# A minibinder for the Haematobacter LPS-assembly lipoprotein

The target is an LPS-assembly lipoprotein from Haematobacter, or possibly one domain of it. The binding site lies mainly on its β-strands, with an adjoining loop and a little of a helix.

Target sequence: MWSPDRRSFLLAALVPLAGCGFAPAYGTNGRANALRGAVRVDDPTDPETYAFLARVEEVLGSPEAPRYALSYRIRTKEWGVSISRDDLTSRYQLFGEVAYSVKDLSTGKQVHSGTGSNFVGYSGLGSAVSSRAAKVDGEKRLMRQLADQVTEQLIATYGSWKA

Starting binder, a helical protein of 89 residues: SDEEIERFLDELDEVIEEFQKNGDFEAFLEAYKRVLDRMEKRVEELKEEGESGLMEEVYEQAKNHYEEFKEFPVEHEDYFGFDAENNNQ

Structure prediction before any mutation:
């Protein structure tokens, strides 16, 4: 029982995949490409939110004709245990949380929302005053980590809230 | 005592490191609280011995941070609101 379907099968299998578009459009690379240039991030108000925005645009590109608006709120908190004795090591971390929502600009409706959070450590060895440069560097690293979490979530979930 | 304080701080650092890996904030709070409970018990024992000062100093700072962390996992409804008014912004 020999069928021409085997020869046509290879050709037909390629055509449905290319014609369907679901798998390529909803794959990680397809979702990342679909979001490129499509997301407008709310204007920053300070150096931390600028660092957050800069990283989002580094990953997703600057929007020229955006389809979506990304709104966000970021809160940070220093975590530190300062020890009064010189011979013990104080510990310092910076915690950050971002809550965000995505609005489809063509409908004006929220289509997705989420959160991200993390810690970064920074230097505070034996000094009551952490180096300002070390803390500023930690804040920038934290903002980049939060932006990476947000963009990862957007790419991973885009298939569920796309149009 | 000094070694004990460093050990507790290392445990808190490990709880933070685990959160950095998995992002599970509820598990972070639970693990952090378990370390605090052991520190509290140790502070009580040291008070009975008249030697609690530095351990209590460390414990109180860690506890204060825990209380603030409990306020951080805010639902995004609390940030943006889900009612129609927030969607009109």
């Amino acid at each position: 029982m020999w069928s021409p379907d085997r020869r046509s099968f290879l050709l037909a299998a390629l055509v449905p995949l290319a014609g369907c578009g679901f798998a390529p459009a909803y794959g990680t690379n397809g979702r990342a490409n679909a979001l490129r240039g499509a997301v407008r991030v709310d204007d920053p108000t300070d150096p931390e939110t600028y660092a957050f925005l800069a990283r989002v645009e580094e990953v997703l590109g600057s929007p020229e004709a955006p389809r979506y608006a990304l709104s966000y709120r970021i809160r940070t908190k220093e975590w530190g245990v300062s020890i009064s004795r010189d011979d013990l090591t104080s510990r310092y971390q910076l915690f950050g949380e971002v809550a965000y929502s995505v609005k489809d600009l063509s409908t004006g409706k929220q289509v997705h929302s989420g959160t991200g959070s993390n810690f970064v450590g920074y230097s505070g060895l034996g000094s009551a005053v952490s180096s300002r440069a070390a803390k500023v560097d930690g804040e920038k690293r934290l903002m980049r980590q939060l932006a990476d979490q947000v963009t990862e979530q957007l790419i991973a979930t885009y298939g569920s809230w796309k149009a | 005592s000094d070694e004990e304080i460093e050990r507790f701080l290392d445990e808190l650092d490990e709880v933070i490191e685990e959160f950095q890996k998995n992002g599970d904030f509820e598990a972070f709070l639970e693990a952090y609280k378990r370390v605090l409970d052991r520190m509290e018990k140790r502070v009580e024992e040291l008070k009975e011995e008249g030697e609690s000062g530095l351990m209590e100093e460390v414990y109180e700072q860690a506890k204060n941070h825990y209380e603030e962390f409990k306020e951080f996992p805010v639902e995004h409804e609390d940030y943006f609101g889900f009612d129609a008014e927030n969607n009109n912004q």

All structures here are computed, and each mutation's effect is inferred from a model's rating of the interface rather than measured. Mutations are always in the binder, and each variant is compared with the parent, the best design so far.

## The binder's helices against the target's sheet

Problem: What does F28L + H65N + E68M + Y79F do to the starting design?

Solution: Predicted affinity falls, and the binder shifts. Its Leu28 no longer reaches target Phe119, Met68 gives up the salt bridge to target Lys77, and Phe79 loses the hydrogen bonds to target Arg73 and Arg75. Binder Asn65 keeps the histidine's contacts. No one mutation can be singled out.

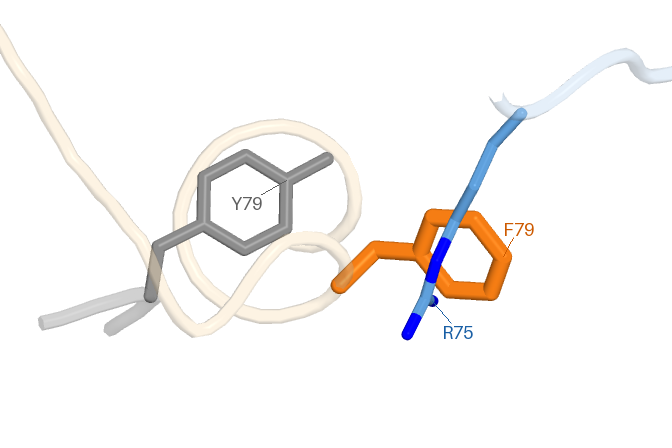
Y79F beside target Arg75, with the old side chain gray, the new one orange and target residues blue. Each close-up shows one of several predicted models, with close polar atoms joined by dashes; the text counts only contacts that most of the models share.

Problem: How does I16F, in helix 1, fare?

Solution: Predicted affinity is lower. The ring touches target Trp79, Gln93 and Phe119, just as isoleucine did, but the pose moves and binder Glu6 leaves target Leu88. The extra bulk may be awkward in this parent.

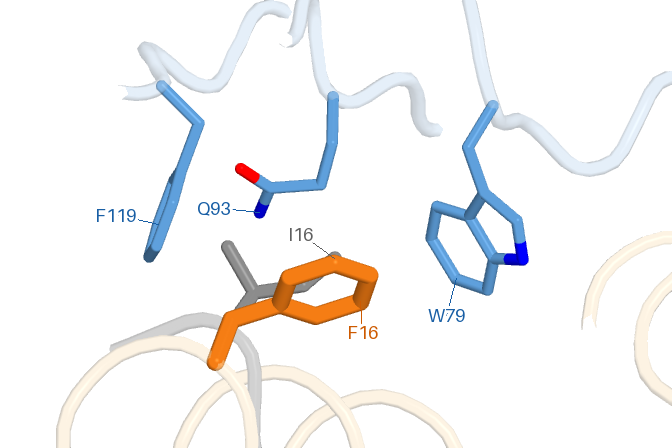
I16F with target Trp79, Gln93 and Phe119.

Problem: What follows from H65F, in helix 3?

Solution: Predicted affinity drops. Binder His65 lies against target Trp79 and hydrogen-bonds to the backbone of target Gly80. Phenylalanine keeps the packing and adds target Phe119, but cannot form that bond, and the pose shifts. A polar group probably suits this exposed stretch of backbone.

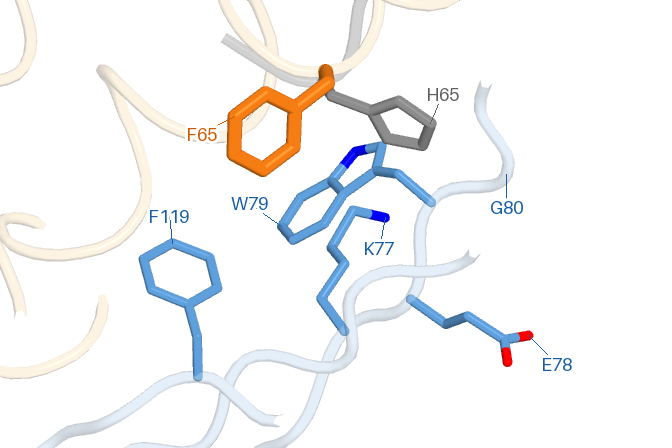
H65F near target Trp79, Gly80 and Phe119.

Problem: What is the effect of F28Y, in helix 2?

Solution: Predicted affinity falls sharply, and the model cannot place the binder with confidence. In the parent, Phe28 rests against target Phe119. Tyrosine adds only a hydroxyl, which suggests a snug, nonpolar space.

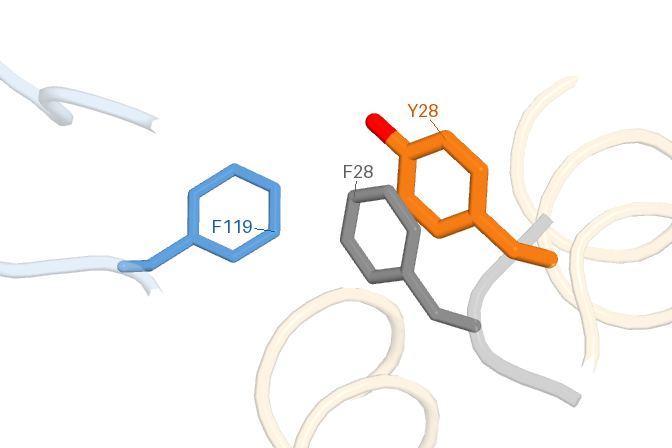
F28Y beside target Phe119.

Problem: What happens with L9S + I16M + F28R + F82L?

Solution: Predicted affinity is far lower, with no reliable complex to inspect. Binder Leu9 had covered target Val81 and Arg91, Ile16 and Phe28 had both met target Phe119, and Phe82 had no lasting contact. Putting serine and arginine in hydrophobic positions is a plausible cause, though neither is tested alone.

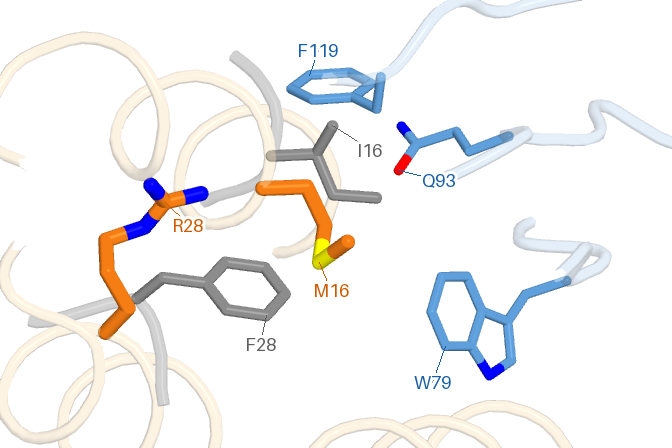
I16M and F28R with target Trp79, Gln93 and Phe119.

Problem: What about L9M, in helix 1?

Solution: This variant has lower predicted affinity. Methionine retains leucine's contacts with target Val81 and Arg91 and also reaches target Ile83. The binder shifts, however, and its Asp2 and Glu6 leave target Leu88. Leucine's compact, branched shape may seat the helix better.

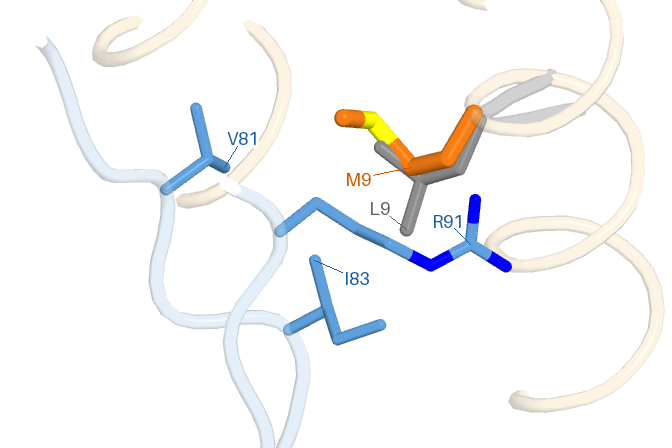
L9M with target Val81, Ile83 and Arg91.

Problem: How does Q61L, in helix 3, compare with the parent?

Solution: Predicted affinity falls steeply, and the binder's placement becomes uncertain. Its Gln61 had packed against target Val81 and Ser82 and hydrogen-bonded to the latter's backbone. Leucine cannot make that bond, so the amide may be an anchor.

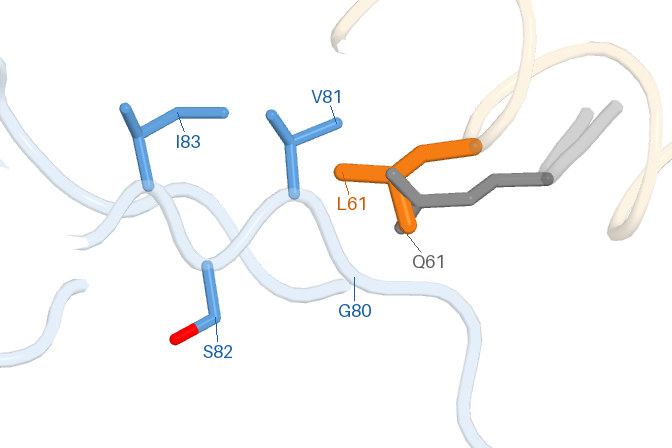
Q61L along target Gly80 to Ile83.

## Helix 5 at the edge of the site

Problem: What does A84L do?

Solution: Predicted affinity rises, and this variant becomes the parent. Binder Ala84 had no stable contact, whereas the longer leucine reaches target Gln110. It probably buries a little more surface at the rim of the interface.

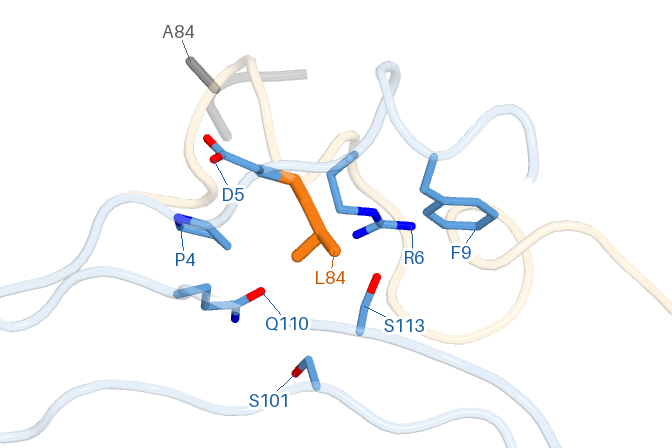
A84L with nearby target residues, including Ser101, Gln110 and Ser113.

Problem: And N86G, in the same helix?

Solution: Predicted affinity is essentially unchanged, so the parent stays. Neither asparagine nor glycine keeps in touch with the target, and the small rearrangements elsewhere have no clear net effect.

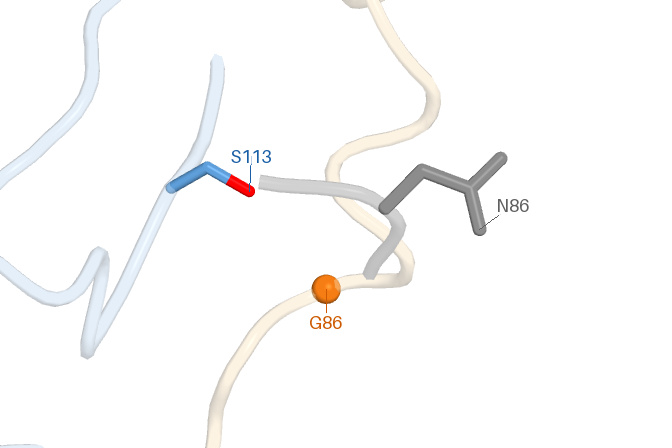
N86G near target Ser113.

## The target's loop and the flanks of the sheet

Problem: What comes of Q20N + G23Q + L54D + F72L?

Solution: Predicted affinity is higher, and all four mutations are carried forward. Binder Asn20 keeps the hydrogen bond to the backbone of target Phe119 and also touches target Asn118. Binder Gln23 bonds to the backbone of target Ser117, where glycine offered nothing. Binder Asp54 replaces hydrophobic contact with a salt bridge to target Arg85, a natural partner for an acid.

Binder Leu72 stays on target Phe95 but trades target Arg75, Lys77 and Glu97 for Trp79. The pose shifts, and binder Asp13 and Glu68 gain hydrogen bonds to target Gln93 and Trp79, respectively. The credit belongs to the set as a whole.

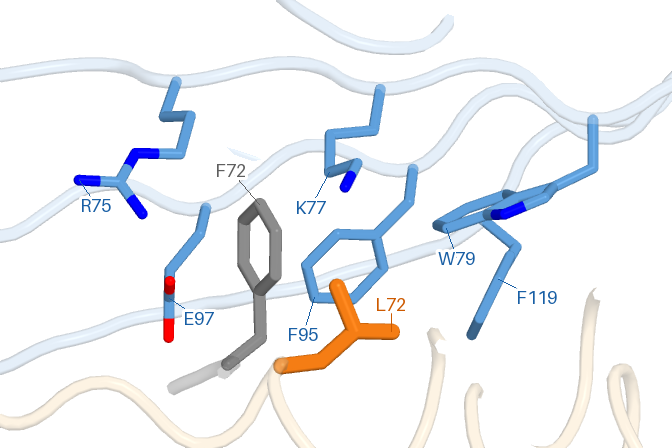
F72L among target Arg75, Lys77, Trp79, Phe95, Glu97 and Phe119.

Problem: What does F19Y, in helix 1, change?

Solution: Predicted affinity holds level, and the mutation is not kept. The ring stays on target Phe119 while its hydroxyl bonds to target Ser117. But the pose moves and binder His76 loses hydrogen bonds to target Tyr100 and Ser101, perhaps cancelling the gain.

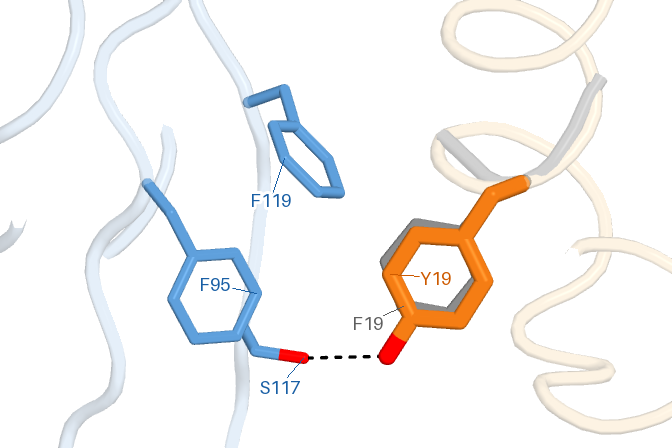
F19Y with target Phe95, Ser117 and Phe119.

Problem: How does E57L + E68K + P73H + N87H fare?

Solution: Predicted affinity is much lower. Binder Leu57 cannot make glutamate's hydrogen bonds to target Ser84. Binder Lys68 loses both the salt bridge to target Lys77 and the hydrogen bond to target Trp79, and puts a positive charge where an acid had fitted. Neither new histidine holds a contact. The lost polar pairings probably matter, but the effects cannot be separated.

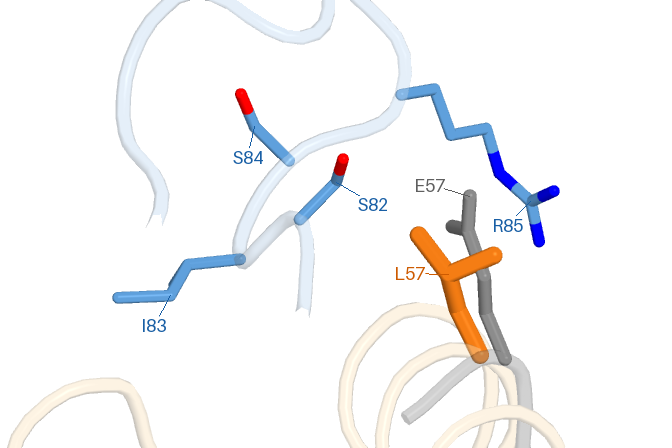
E57L beside target Ser82 to Arg85.

Problem: What is the result of F82M, in helix 5?

Solution: Predicted affinity stays about the same, and the parent is retained. Neither side chain engages the target consistently, which may explain why the swap is tolerated.

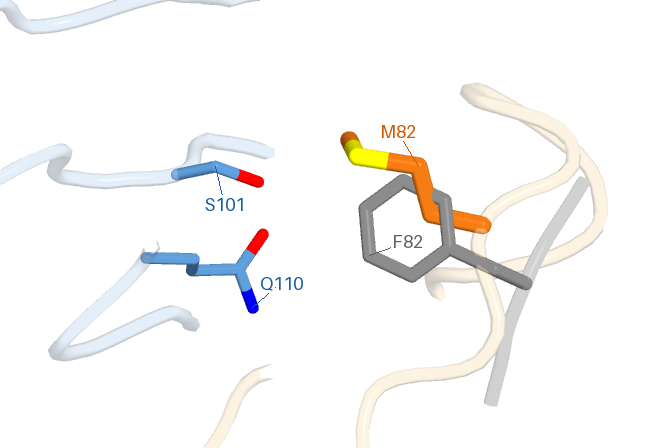
F82M near target Ser101 and Gln110.

Problem: What happens with Q61E, in helix 3?

Solution: Predicted affinity falls. The model keeps the hydrogen bond to the backbone of target Ser82 and adds packing on target Val81, so the local contacts do not explain the result. Farther off, binder Leu84 and Asn87 lose target Ser113 and Gln110. Together with Q61L, this suggests the position prefers a side chain that is polar but neutral.

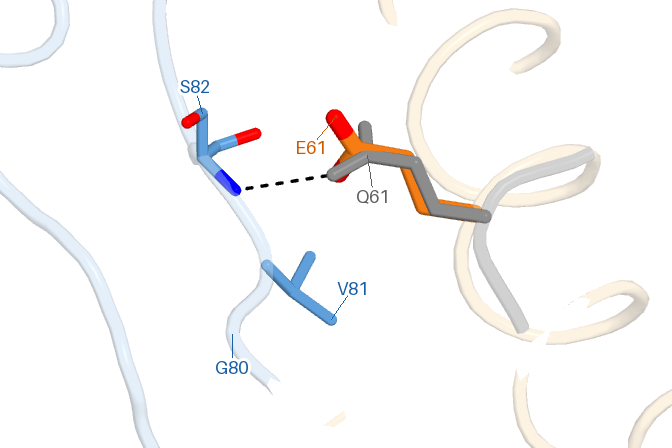
Q61E with target Gly80, Val81 and Ser82.

## The aromatic contacts on the sheet

Problem: What does I16F do in the present parent?

Solution: Predicted affinity rises, making this the new parent. Like isoleucine, the ring contacts target Gln93 and Phe119, while binder Phe69 and His76 lose some contacts, so the gain has no obvious source. The same mutation lowered predicted affinity in the starting design. Perhaps the pose that came with the intervening mutations leaves more room for a ring.

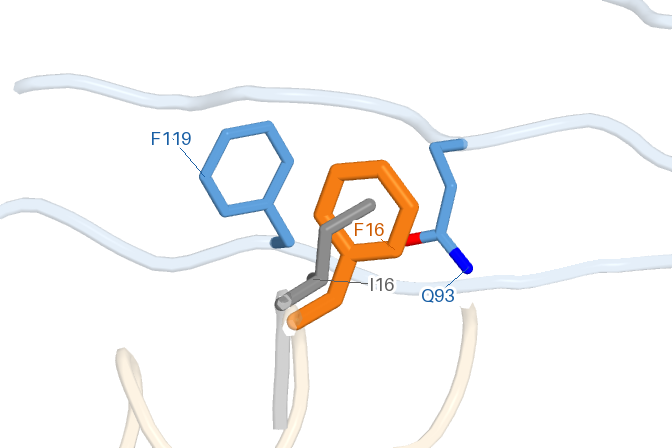
I16F with target Gln93 and Phe119.

Problem: What follows from F16W + V58R + E68A + F80W?

Solution: Predicted affinity plunges, and no trustworthy pose emerges. Binder Val58 had sat on target Val81 and Ile83, a hydrophobic patch likely to disfavor arginine. Alanine cannot reproduce binder Glu68's bonds to target Lys77 and Trp79. The tryptophans may crowd the spaces at target Phe119 and between target Tyr72 and Tyr100. Any of these could contribute.

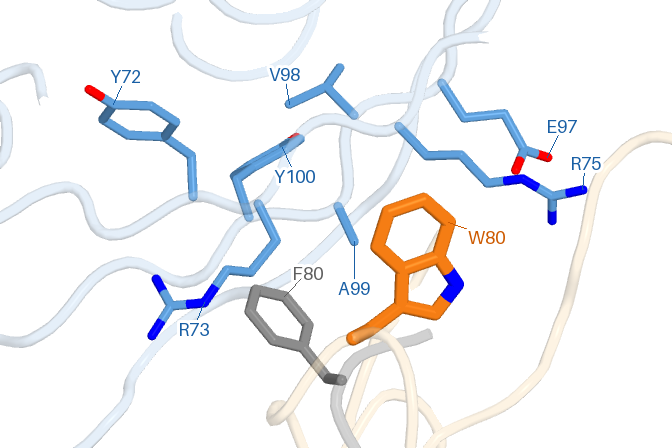
F80W among target Tyr72, Arg73, Ala99 and Tyr100.

Problem: How does N86G behave in this background?

Solution: Again, predicted affinity barely moves, and the parent stands. The position makes no lasting contact with either residue. Binder Phe19 picks up target Ser117, to no evident benefit.

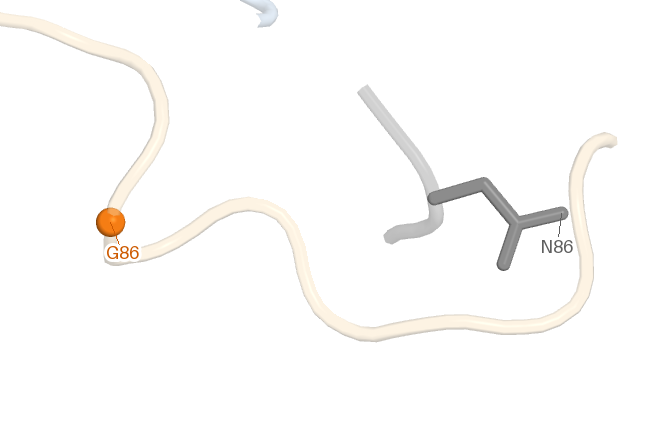
N86G, with no target residue close enough to be drawn.

Problem: What does Y79F, in helix 4, do on its own?

Solution: Predicted affinity is about equal, so tyrosine stays. Phenylalanine loses the hydrogen bonds to the backbone of target Arg73, Arg75 and Glu97, along with contact to target Ile74. It still packs against those first three residues and target Ala99. In this parent, the ring appears to matter more than the hydroxyl.

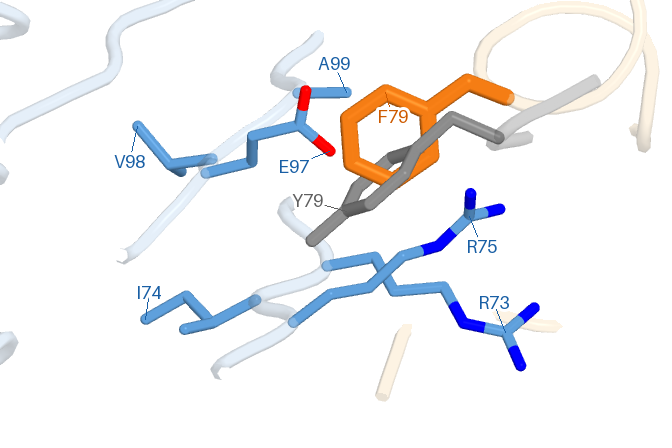
Y79F with target Arg73, Ile74, Arg75, Glu97 and Ala99.

## The whole interface

The best design carries I16F + Q20N + G23Q + L54D + F72L + A84L. Its predicted affinity is far higher than that of the starting design, and its interface is modelled with confidence.

Final sequence: SDEEIERFLDELDEVFEEFNKNQDFEAFLEAYKRVLDRMEKRVEELKEEGESGDMEEVYEQAKNHYEEFKELPVEHEDYFGFDLENNNQ

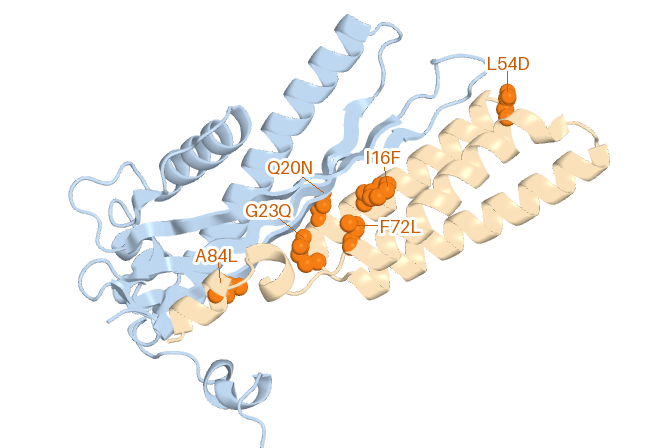
The final complex, with the target pale blue, the binder pale orange and side chains that differ from the start as orange spheres.

The predictions favor hydrophobic side chains over the middle of the site. Binder Phe16, Phe19 and Phe28 gather around target Phe119, Phe69 and Leu72 cover target Trp79, and Leu9 and Val58 meet target Val81. Farther along the sheet, they favor keeping rings at binder positions 79 and 80, and leucine over alanine at 84. Phenylalanine at 16 helps only in the later background.

Around this center, the predictions favor polar partners. Binder Gln61 and His65 bond to the backbone of target Ser82 and Gly80, while Asn20 and Gln23 bond along target Ser117 to Phe119. Acids face the target's basic residues: binder Glu6, Asp10 and Asp13 at Arg91, Asp54 at Arg85, and Glu68 at Lys77. Several of these pairings are never tested individually.

The predictions argue against tyrosine at binder position 28, methionine at 9, leucine or glutamate at 61, and phenylalanine at 65. Every variant that replaces binder Glu68 also has lower predicted affinity, though always alongside other mutations. Binder positions 82 and 86, which make no lasting contact in the best design, tolerate the single mutations tried.